User: The target is a type II toxin-antitoxin system RelE/ParE family toxin from Bacillaceae.

Target sequence: MAKKLFKLPFTQHVVHTQEVDDELSTITSKDSQNDFAEIIKDLDDFGTDMDFHRSKKQIKSLREGWWEIRVKQGGVYWRILFRKISRKKHPAEYGLVYMFRKKQNQITQKEWNKANKIAKREGWL

Starting antibody Fv, numbered sequentially along each chain (H: heavy, L: light; target residues unprefixed): VH: EVKLLESGPGLVAPSESLSITCTISGFSLTEYVVSWIRQPPGKGLEWLGVILPSSFKYFNSLFKSRLSITRDNSKSQVFLEMDSLQTDDTAMYYCAKLNEDDVMMYWGQGTSVTVSS VL: EIVMTQSPKFMSTSIGDRVNITCKATQNVENAVTWYQQKPGQSPQALIFLASTRATGVPARFTGSGSGTDFTLTINNVKSEDLADYFCLQNYGVNPTFGSGTKLEIK

The predicted pose of the binder on its target:
């Protein structure tokens, strides 16, 4: 079953999946909500321009065309795995695939498996 | 027909809290974004924040420490709360529905709030 | 924060005139500018969005132009019902911001 795509209001280049939308809805702290919105907006404005992102260290290139957004708020480490979207059927340039709380130093195979399943469903691999 | 209607206290003492209810009809809060805006007397408009269909929220950074937005889908209502009011928080307060282009296309009539002792 | 500098603050004009109202953004906002009209005692109403697209029901005498940092609302053949405050808004950033407004009076 195809999932609906979402975006934050006042953005032009970033969409996100139902899974990311569900996880964002669990964020209740006002500071956390604004931090996530600002980081997603920075991606929307500047894409993966590492000259912009270098000093803030908010995004990182990973393996096989994967990227991550990194957020620390209230002692919790969050990750959003995302991909550059190159298909003409997707007017947005970036797709946020999977959001999770990081519990280990590395992204686990379970987290990779879930991200790959979601990205494959959306045709973003 | 899309409609929004704000209801608030009218007069609030300084340092107290403000609570405004936006009652909507003609659309679903689980499908469309609602935005809050205010207008001090004789001045321009200030965007306050949004609530998304998912219940995700974000706020104007100037006001975020004092703002809360909640909703009750079963009552078709969105709530704005603002703490620690001062006289310069006197304004007309509006709720609005965004369209698919992020335009605040449908506005309520507004509710006037005066902060005075 | 993206600042929208709107001018003029006040304009008095005659029926039939052509009026230009400008907004300048402190950074590139692409075409993410909306123009609002607020008649006395009313809530704002969208006139133009995406810099140049008229909202449904808006007369053709209202036009919008510009991109990037410089934007103009033009009112051709001004009518008495155009007495209002006019505001630009950028919705490019997470924090949308309004211009300070232009009060249009009709002589």
């Amino acid at each position: 079953m195809a999932k609906k795509l979402f975006k934050l209001p006042f953005t032009q280049h970033v969409v996100h999946t139902q899974e990311v939308d569900d996880e964002l809805s669990t964020i209740t702290s006002k500071d956390s909500q604004n931090d996530f919105a600002e980081i997603i907006k920075d991606l929307d404005d500047f894409g993966t321009d590492m000259d912009f992102h270098r000093s803030k260290k908010q995004i990182k290139s990973l393996r096989e065309g994967w990227w991550e957004i990194r957020v620390k708020q209230g002692g919790v480490y969050w990750r959003i795995l995302f991909r550059k979207i190159s298909r003409k059927k997707h007017p947005a340039e970036y797709g946020l695939v999977y959001m999770f709380r990081k519990k280990q130093n590395q992204i686990t195979q379970k987290e990779w498996n879930k991200a790959n399943k979601i990205a494959k469903r959306e045709g973003w691999l | 027909e899309v409609k929004l209607l704000e209801s608030g206290p009218g007069l609030v003492a300084p340092s107290e809290s403000l609570s405004i209810t936006c009652t909507i009809s003609g659309f679903s809060l689980t499908e469309y974004v609602v935005s809050w805006i205010r207008q001090p007397p004789g001045k321009g408009l200030e965007w306050l924040g949004v609530i998304l269909p998912s219940s995700f929220k974000y706020f104007n950074s100037l006001f975020k420490s004092r703002l809360s937005i909640t909703r009750d889908n079963s009552k078709s209502q969105v709530f704005l709360e603002m703490d620690s009011l001062q006289t310069d928080d006197t304004a007309m307060y509006y709720c609005a529905k965004l369209n698919e282009d992020d335009v605040m296309m449908y506005w309520g009539q507004g509710t006037s709030v005066t902060v005075s002792s | 924060e993206i600042v929208m500098t709107q001018s003029p603050k006040f304009m008095s004009t005659s029926i039939g005139d052509r009026v230009n109202i400008t907004c300048k953004a402190t950074q590139n906002v692409e075409n993410a500018v909306t123009w609002y009209q607020q008649k006395p005692g009313q809530s704002p109403q969208a006139l133009i969005f995406l810099a140049s697209t008229r909202a449904t029901g808006v007369p053709a005498r209202f036009t919008g132009s510009g991109s990037g940092t410089d934007f103009t609302l033009t009112i051709n053949n001004v009518k008495s019902e155009d007495l209002a405050d006019y505001f630009c808004l950028q919705n490019y950033g997470v924090n949308p911001t309004f211009g300070s407004g232009t009060k249009l009076e009709i002589k």

Advisor: All structures and binding changes here are a computational model's predictions, not observations.

User: What happens with asparagine in place of H:Phe56, in CDR-H2?

Advisor: Predicted affinity falls. Phenylalanine lies against Leu8, Leu24 and Gln33. Asparagine keeps Leu24 and hydrogen-bonds to the Ser25 backbone, but leaves Leu8 and Gln33. A small polar group probably covers this leucine-rich patch poorly.

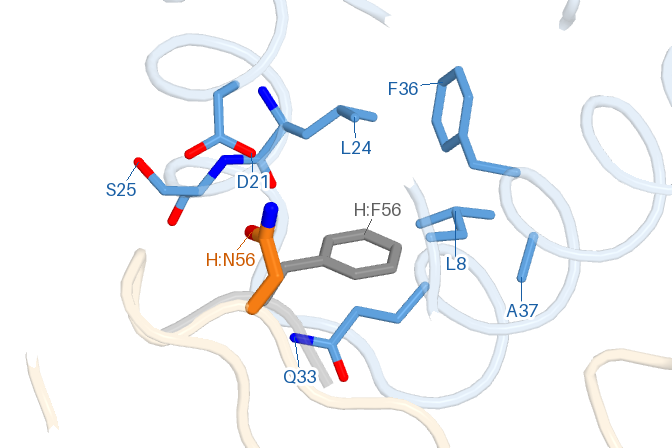
Asparagine in place of H:Phe56 near Leu8, Leu24, Ser25 and Gln33, with the old side chain gray, the new orange and target residues blue. In every panel, a dashed line is a polar contact in that particular model; the text counts only contacts that most of the models share.

User: And histidine in place of H:Tyr58, in the same loop?

Advisor: Predicted binding is essentially unchanged, so the starting design stays. Histidine retains Ala37 but gives up tyrosine's packing and backbone hydrogen bond with Pro9, suggesting that bond is dispensable.

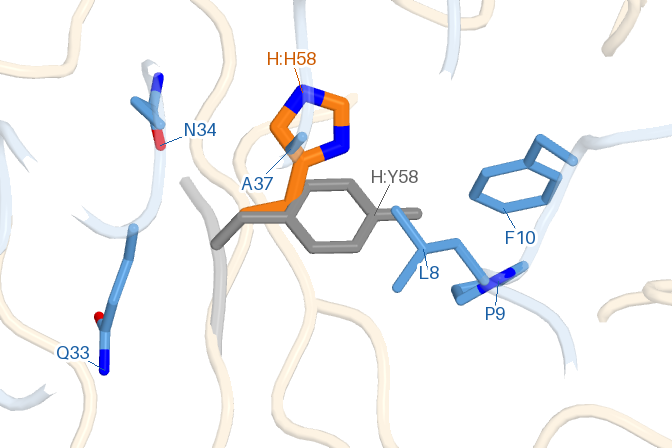
Histidine in place of H:Tyr58, near Pro9 and Ala37.

User: What about histidine in place of L:Ala32, in CDR-L1?

Advisor: The modelled interface improves, and this variant becomes the working design. Alanine hardly reaches Gln12, whereas histidine rests against it. That added reach seems to outweigh a lost contact between H:Trp47 and Phe10.

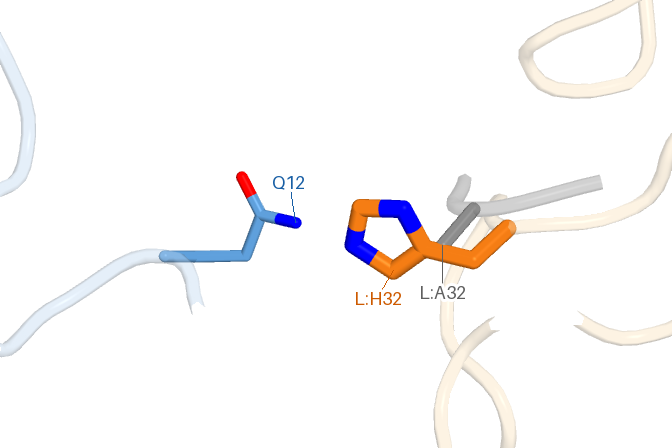
Histidine in place of L:Ala32, beside Gln12.

User: How does valine in place of L:Pro96, in CDR-L3, fare?

Advisor: Predicted binding is weaker. Both residues touch Phe10, which even gains heavy-chain neighbours. However, H:Lys64 loses its salt bridge to Asp31, and L:Tyr92 its hydrogen bond to Asp45. Proline's rigidity may help position the binder.

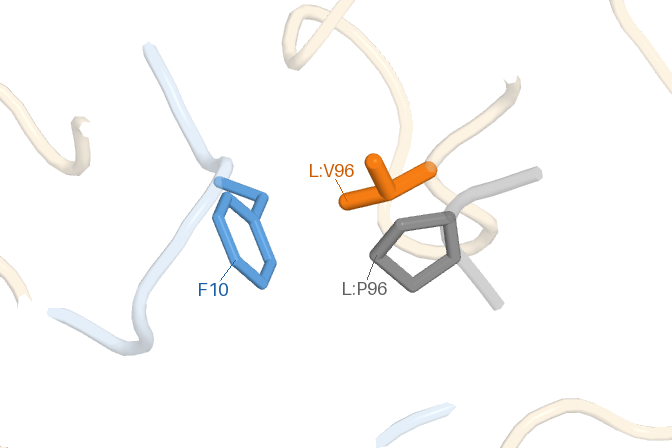
Valine in place of L:Pro96, beside Phe10.

User: And isoleucine in place of L:Val94, nearby?

Advisor: Predicted affinity increases, and the substitution is carried forward. In the working design valine touches only Lys41, while the longer isoleucine spans Ala37, Glu38 and Lys41, probably fitting this helix more fully. H:Trp47, H:Val50 and H:Tyr58 also close around Phe10.

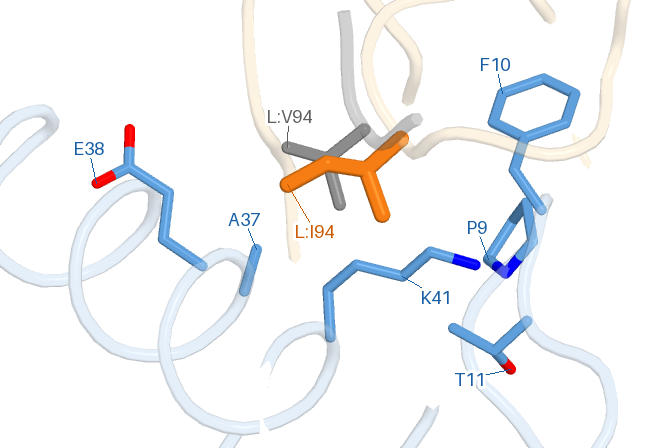
Isoleucine in place of L:Val94, near Ala37, Glu38 and Lys41.

User: What does histidine in place of L:Tyr92, also in CDR-L3, do?

Advisor: Predicted affinity holds steady, and tyrosine stays. Histidine keeps the backbone hydrogen bond with Lys41 and trades the Gln12 contacts for a hydrogen bond to Asp45, apparently an even exchange.

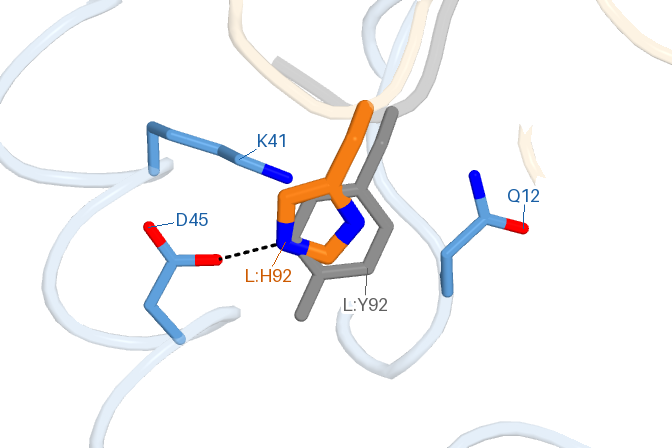
Histidine in place of L:Tyr92, near Gln12, Lys41 and Asp45.

User: What about leucine in place of both H:Phe56 and H:Phe59, with glutamine in place of L:Pro96?

Advisor: The modelled interface deteriorates sharply. H:Leu56 keeps Gln33 but loses Leu8 and Leu24, while H:Leu59 preserves the contacts with Lys30 and Asn34. L:Gln96 has no stable contact, and H:Trp47 and H:Val50 also release Phe10. Thinner hydrophobic packing is a plausible cause, though no single substitution can be blamed.

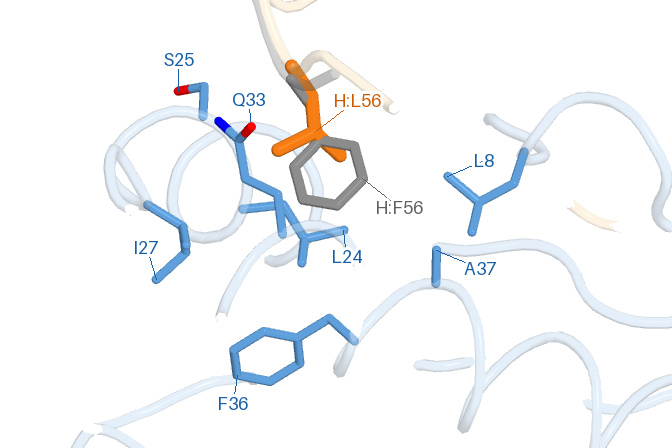
Leucine in place of H:Phe56, near Leu8, Leu24 and Gln33.

User: And phenylalanine in place of L:Tyr92?

Advisor: Predicted binding barely moves, so the working design stands. The ring still meets Gln12, and the backbone hydrogen bonds with Gln12 and Lys41 persist. Tyrosine's hydroxyl appears to add little.

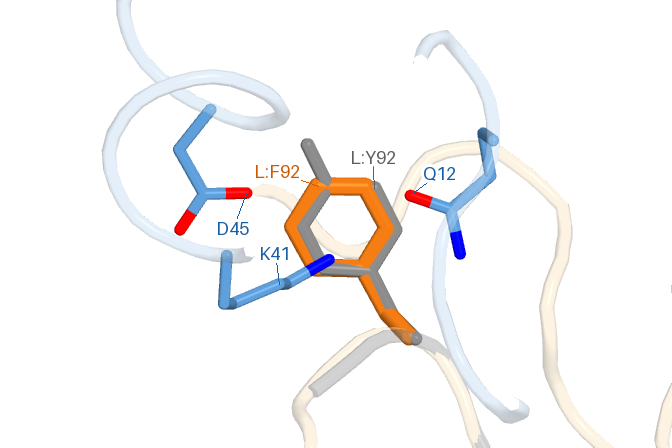
Phenylalanine in place of L:Tyr92, near Gln12, Lys41 and Asp45.

User: How about tyrosine in place of H:Asp102, in CDR-H3?

Advisor: This is predicted to diminish binding. Aspartate forms a salt bridge with Lys7, hydrogen-bonds to the Phe10 backbone and nestles against Pro9 and Phe10. Tyrosine merely leans on Lys7 and Pro9. A compact negative group probably suits the lysine and backbone better than a neutral ring.

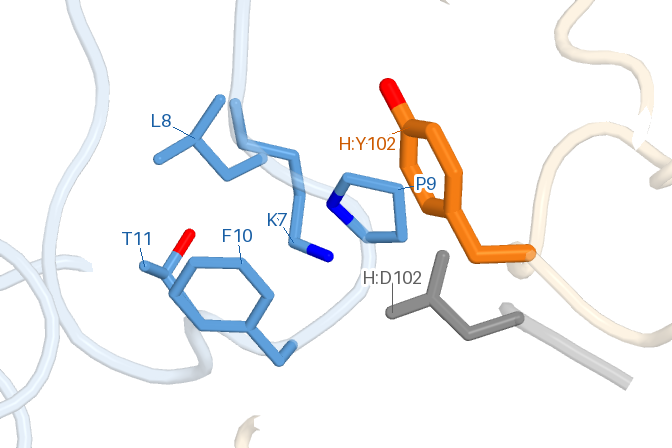
Tyrosine in place of H:Asp102, near Lys7, Pro9 and Phe10.

User: What follows from isoleucine in place of H:Val33, valine in place of H:Phe59 and phenylalanine in place of L:Tyr92?

Advisor: Predicted affinity decreases. H:Ile33, in CDR-H1, still touches Pro9, but H:Val59 no longer reaches Lys30, and H:Lys64 loses Lys30 and its Asp31 salt bridge. L:Phe92 drops the hydrogen bond with Gln12. Since it was neutral alone, suspicion falls on the heavy-chain substitutions or the combination.

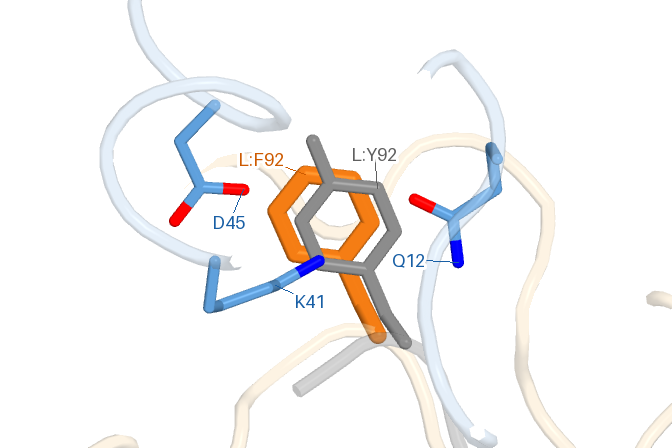
Phenylalanine in place of L:Tyr92, shown with Gln12, Lys41 and Asp45.

User: And aspartate in place of H:Val33, arginine in place of L:Asn91 and phenylalanine in place of L:Tyr92?

Advisor: Predicted binding is weaker. Unlike valine, H:Asp33 only grazes Pro9. L:Arg91 keeps Phe10 and adds a backbone hydrogen bond with Lys41, while L:Phe92 shifts from Gln12 to Asp45 and Phe46. H:Val50 and H:Tyr58 lose Phe10. Charges beside nonpolar Pro9 and Phe10 may be costly, but neither is tested alone.

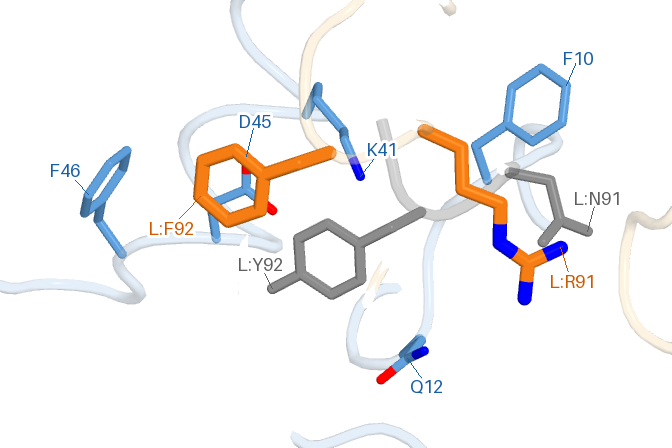
Arginine in place of L:Asn91 and phenylalanine in place of L:Tyr92, near Phe10, Lys41, Asp45 and Phe46.

User: What about just histidine in place of L:Asn91?

Advisor: The modelled interface is about as good as before, and asparagine stays. Either side chain sits against Phe10, so the ring seems to offer nothing extra.

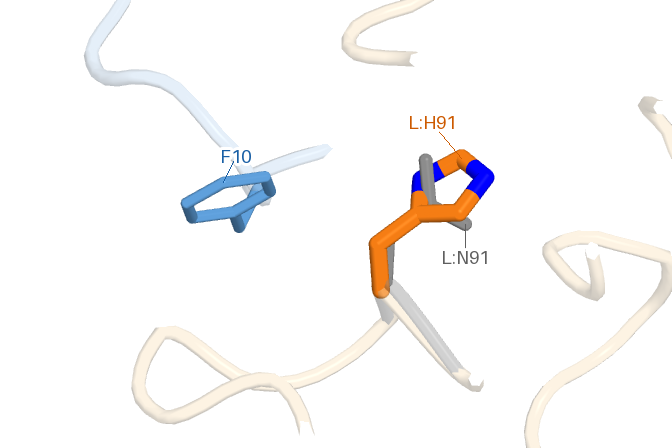
Histidine in place of L:Asn91, beside Phe10.

User: How do methionine in place of H:Leu52, alanine in place of H:Lys57 and histidine in place of L:Tyr92 fare?

Advisor: Together they are predicted to boost binding, and all three enter the working design. In CDR-H2, flexible H:Met52 adds Leu8 to leucine's Pro9 contact, while H:Ala57 largely withdraws from Gln33. L:His92 leaves Gln12 but keeps its backbone bond with Lys41. Elsewhere, H:Glu31 gains a salt bridge to Lys4, and H:Val50 meets Pro9. L:His92 was neutral alone, hinting at the heavy-chain pair, though neither is isolated.

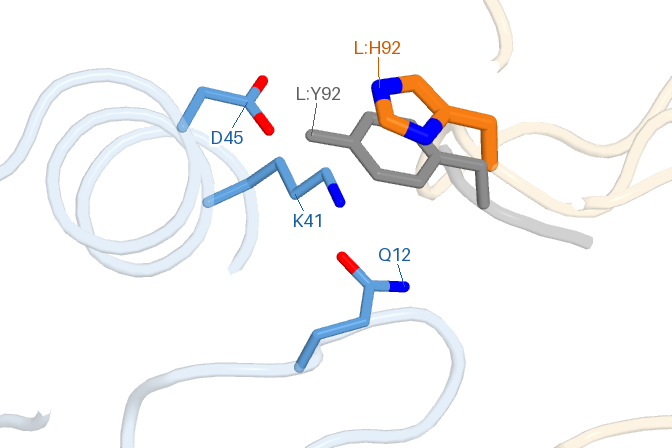
Histidine in place of L:Tyr92, shown with Gln12, Lys41 and Asp45.

User: And glycine in place of H:Tyr58?

Advisor: Predicted affinity falls steeply. Tyrosine now covers Pro9, Phe10, Asn34 and Ala37 and hydrogen-bonds to the Pro9 backbone, whereas glycine only brushes Asn34. The Lys4 salt bridge also disappears. Because histidine was tolerated earlier, a ring's bulk probably matters more than that hydrogen bond, though glycine may also loosen the loop.

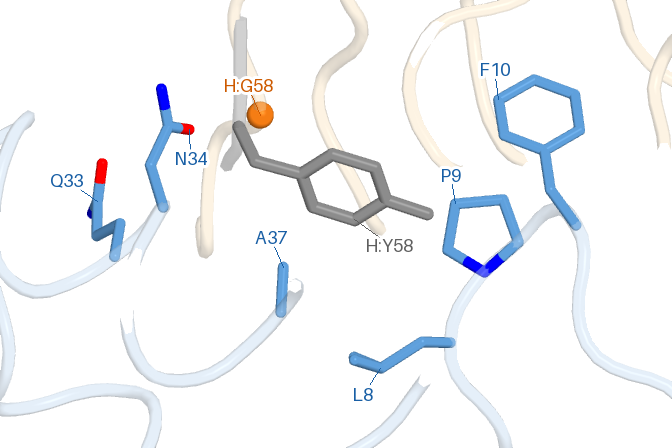
Glycine in place of H:Tyr58, near Pro9, Phe10, Asn34 and Ala37.

User: Which design is best overall?

Advisor: The one carrying H:Met52, H:Ala57, L:His32, L:His92 and L:Ile94. Its predicted binding is far stronger than the starting design's, with a confidently modelled interface.

Final sequence: VH: EVKLLESGPGLVAPSESLSITCTISGFSLTEYVVSWIRQPPGKGLEWLGVIMPSSFAYFNSLFKSRLSITRDNSKSQVFLEMDSLQTDDTAMYYCAKLNEDDVMMYWGQGTSVTVSS VL: EIVMTQSPKFMSTSIGDRVNITCKATQNVENHVTWYQQKPGQSPQALIFLASTRATGVPARFTGSGSGTDFTLTINNVKSEDLADYFCLQNHGINPTFGSGTKLEIK

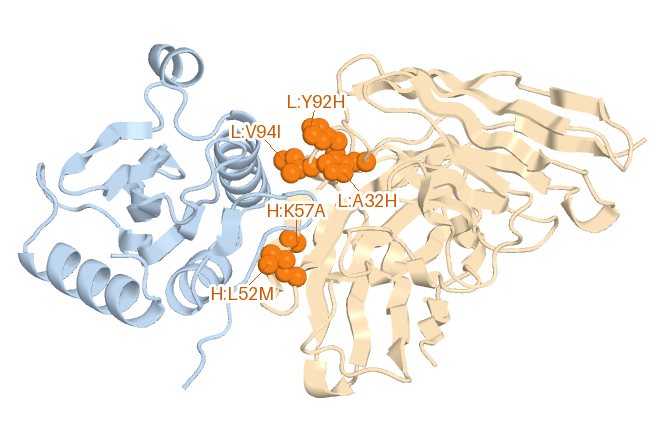
The whole final complex, with the target pale blue, the binder pale orange and side chains differing from the start as orange spheres.

User: What does this target want from a binder?

Advisor: The predictions favor a largely nonpolar cradle for Leu8, Pro9 and Phe10: phenylalanine at H:56, a ring at H:58, proline at L:96 and, less certainly, valine at H:33 and methionine at H:52. Around it, they favor aspartate at H:102 for Lys7, histidine at L:32 for Gln12 and isoleucine at L:94 along Ala37, Glu38 and Lys41. The best design also pairs H:Glu31 with Lys4 and H:Lys64 with Asp31. L:91 accepts asparagine or histidine, and L:92 any of the rings tried.

They argue against shrinking H:56, emptying H:58 or replacing L:Pro96 or H:Asp102. Evidence from combined substitutions also cautions against shrinking H:Phe59 or adding charges at H:33 and L:91.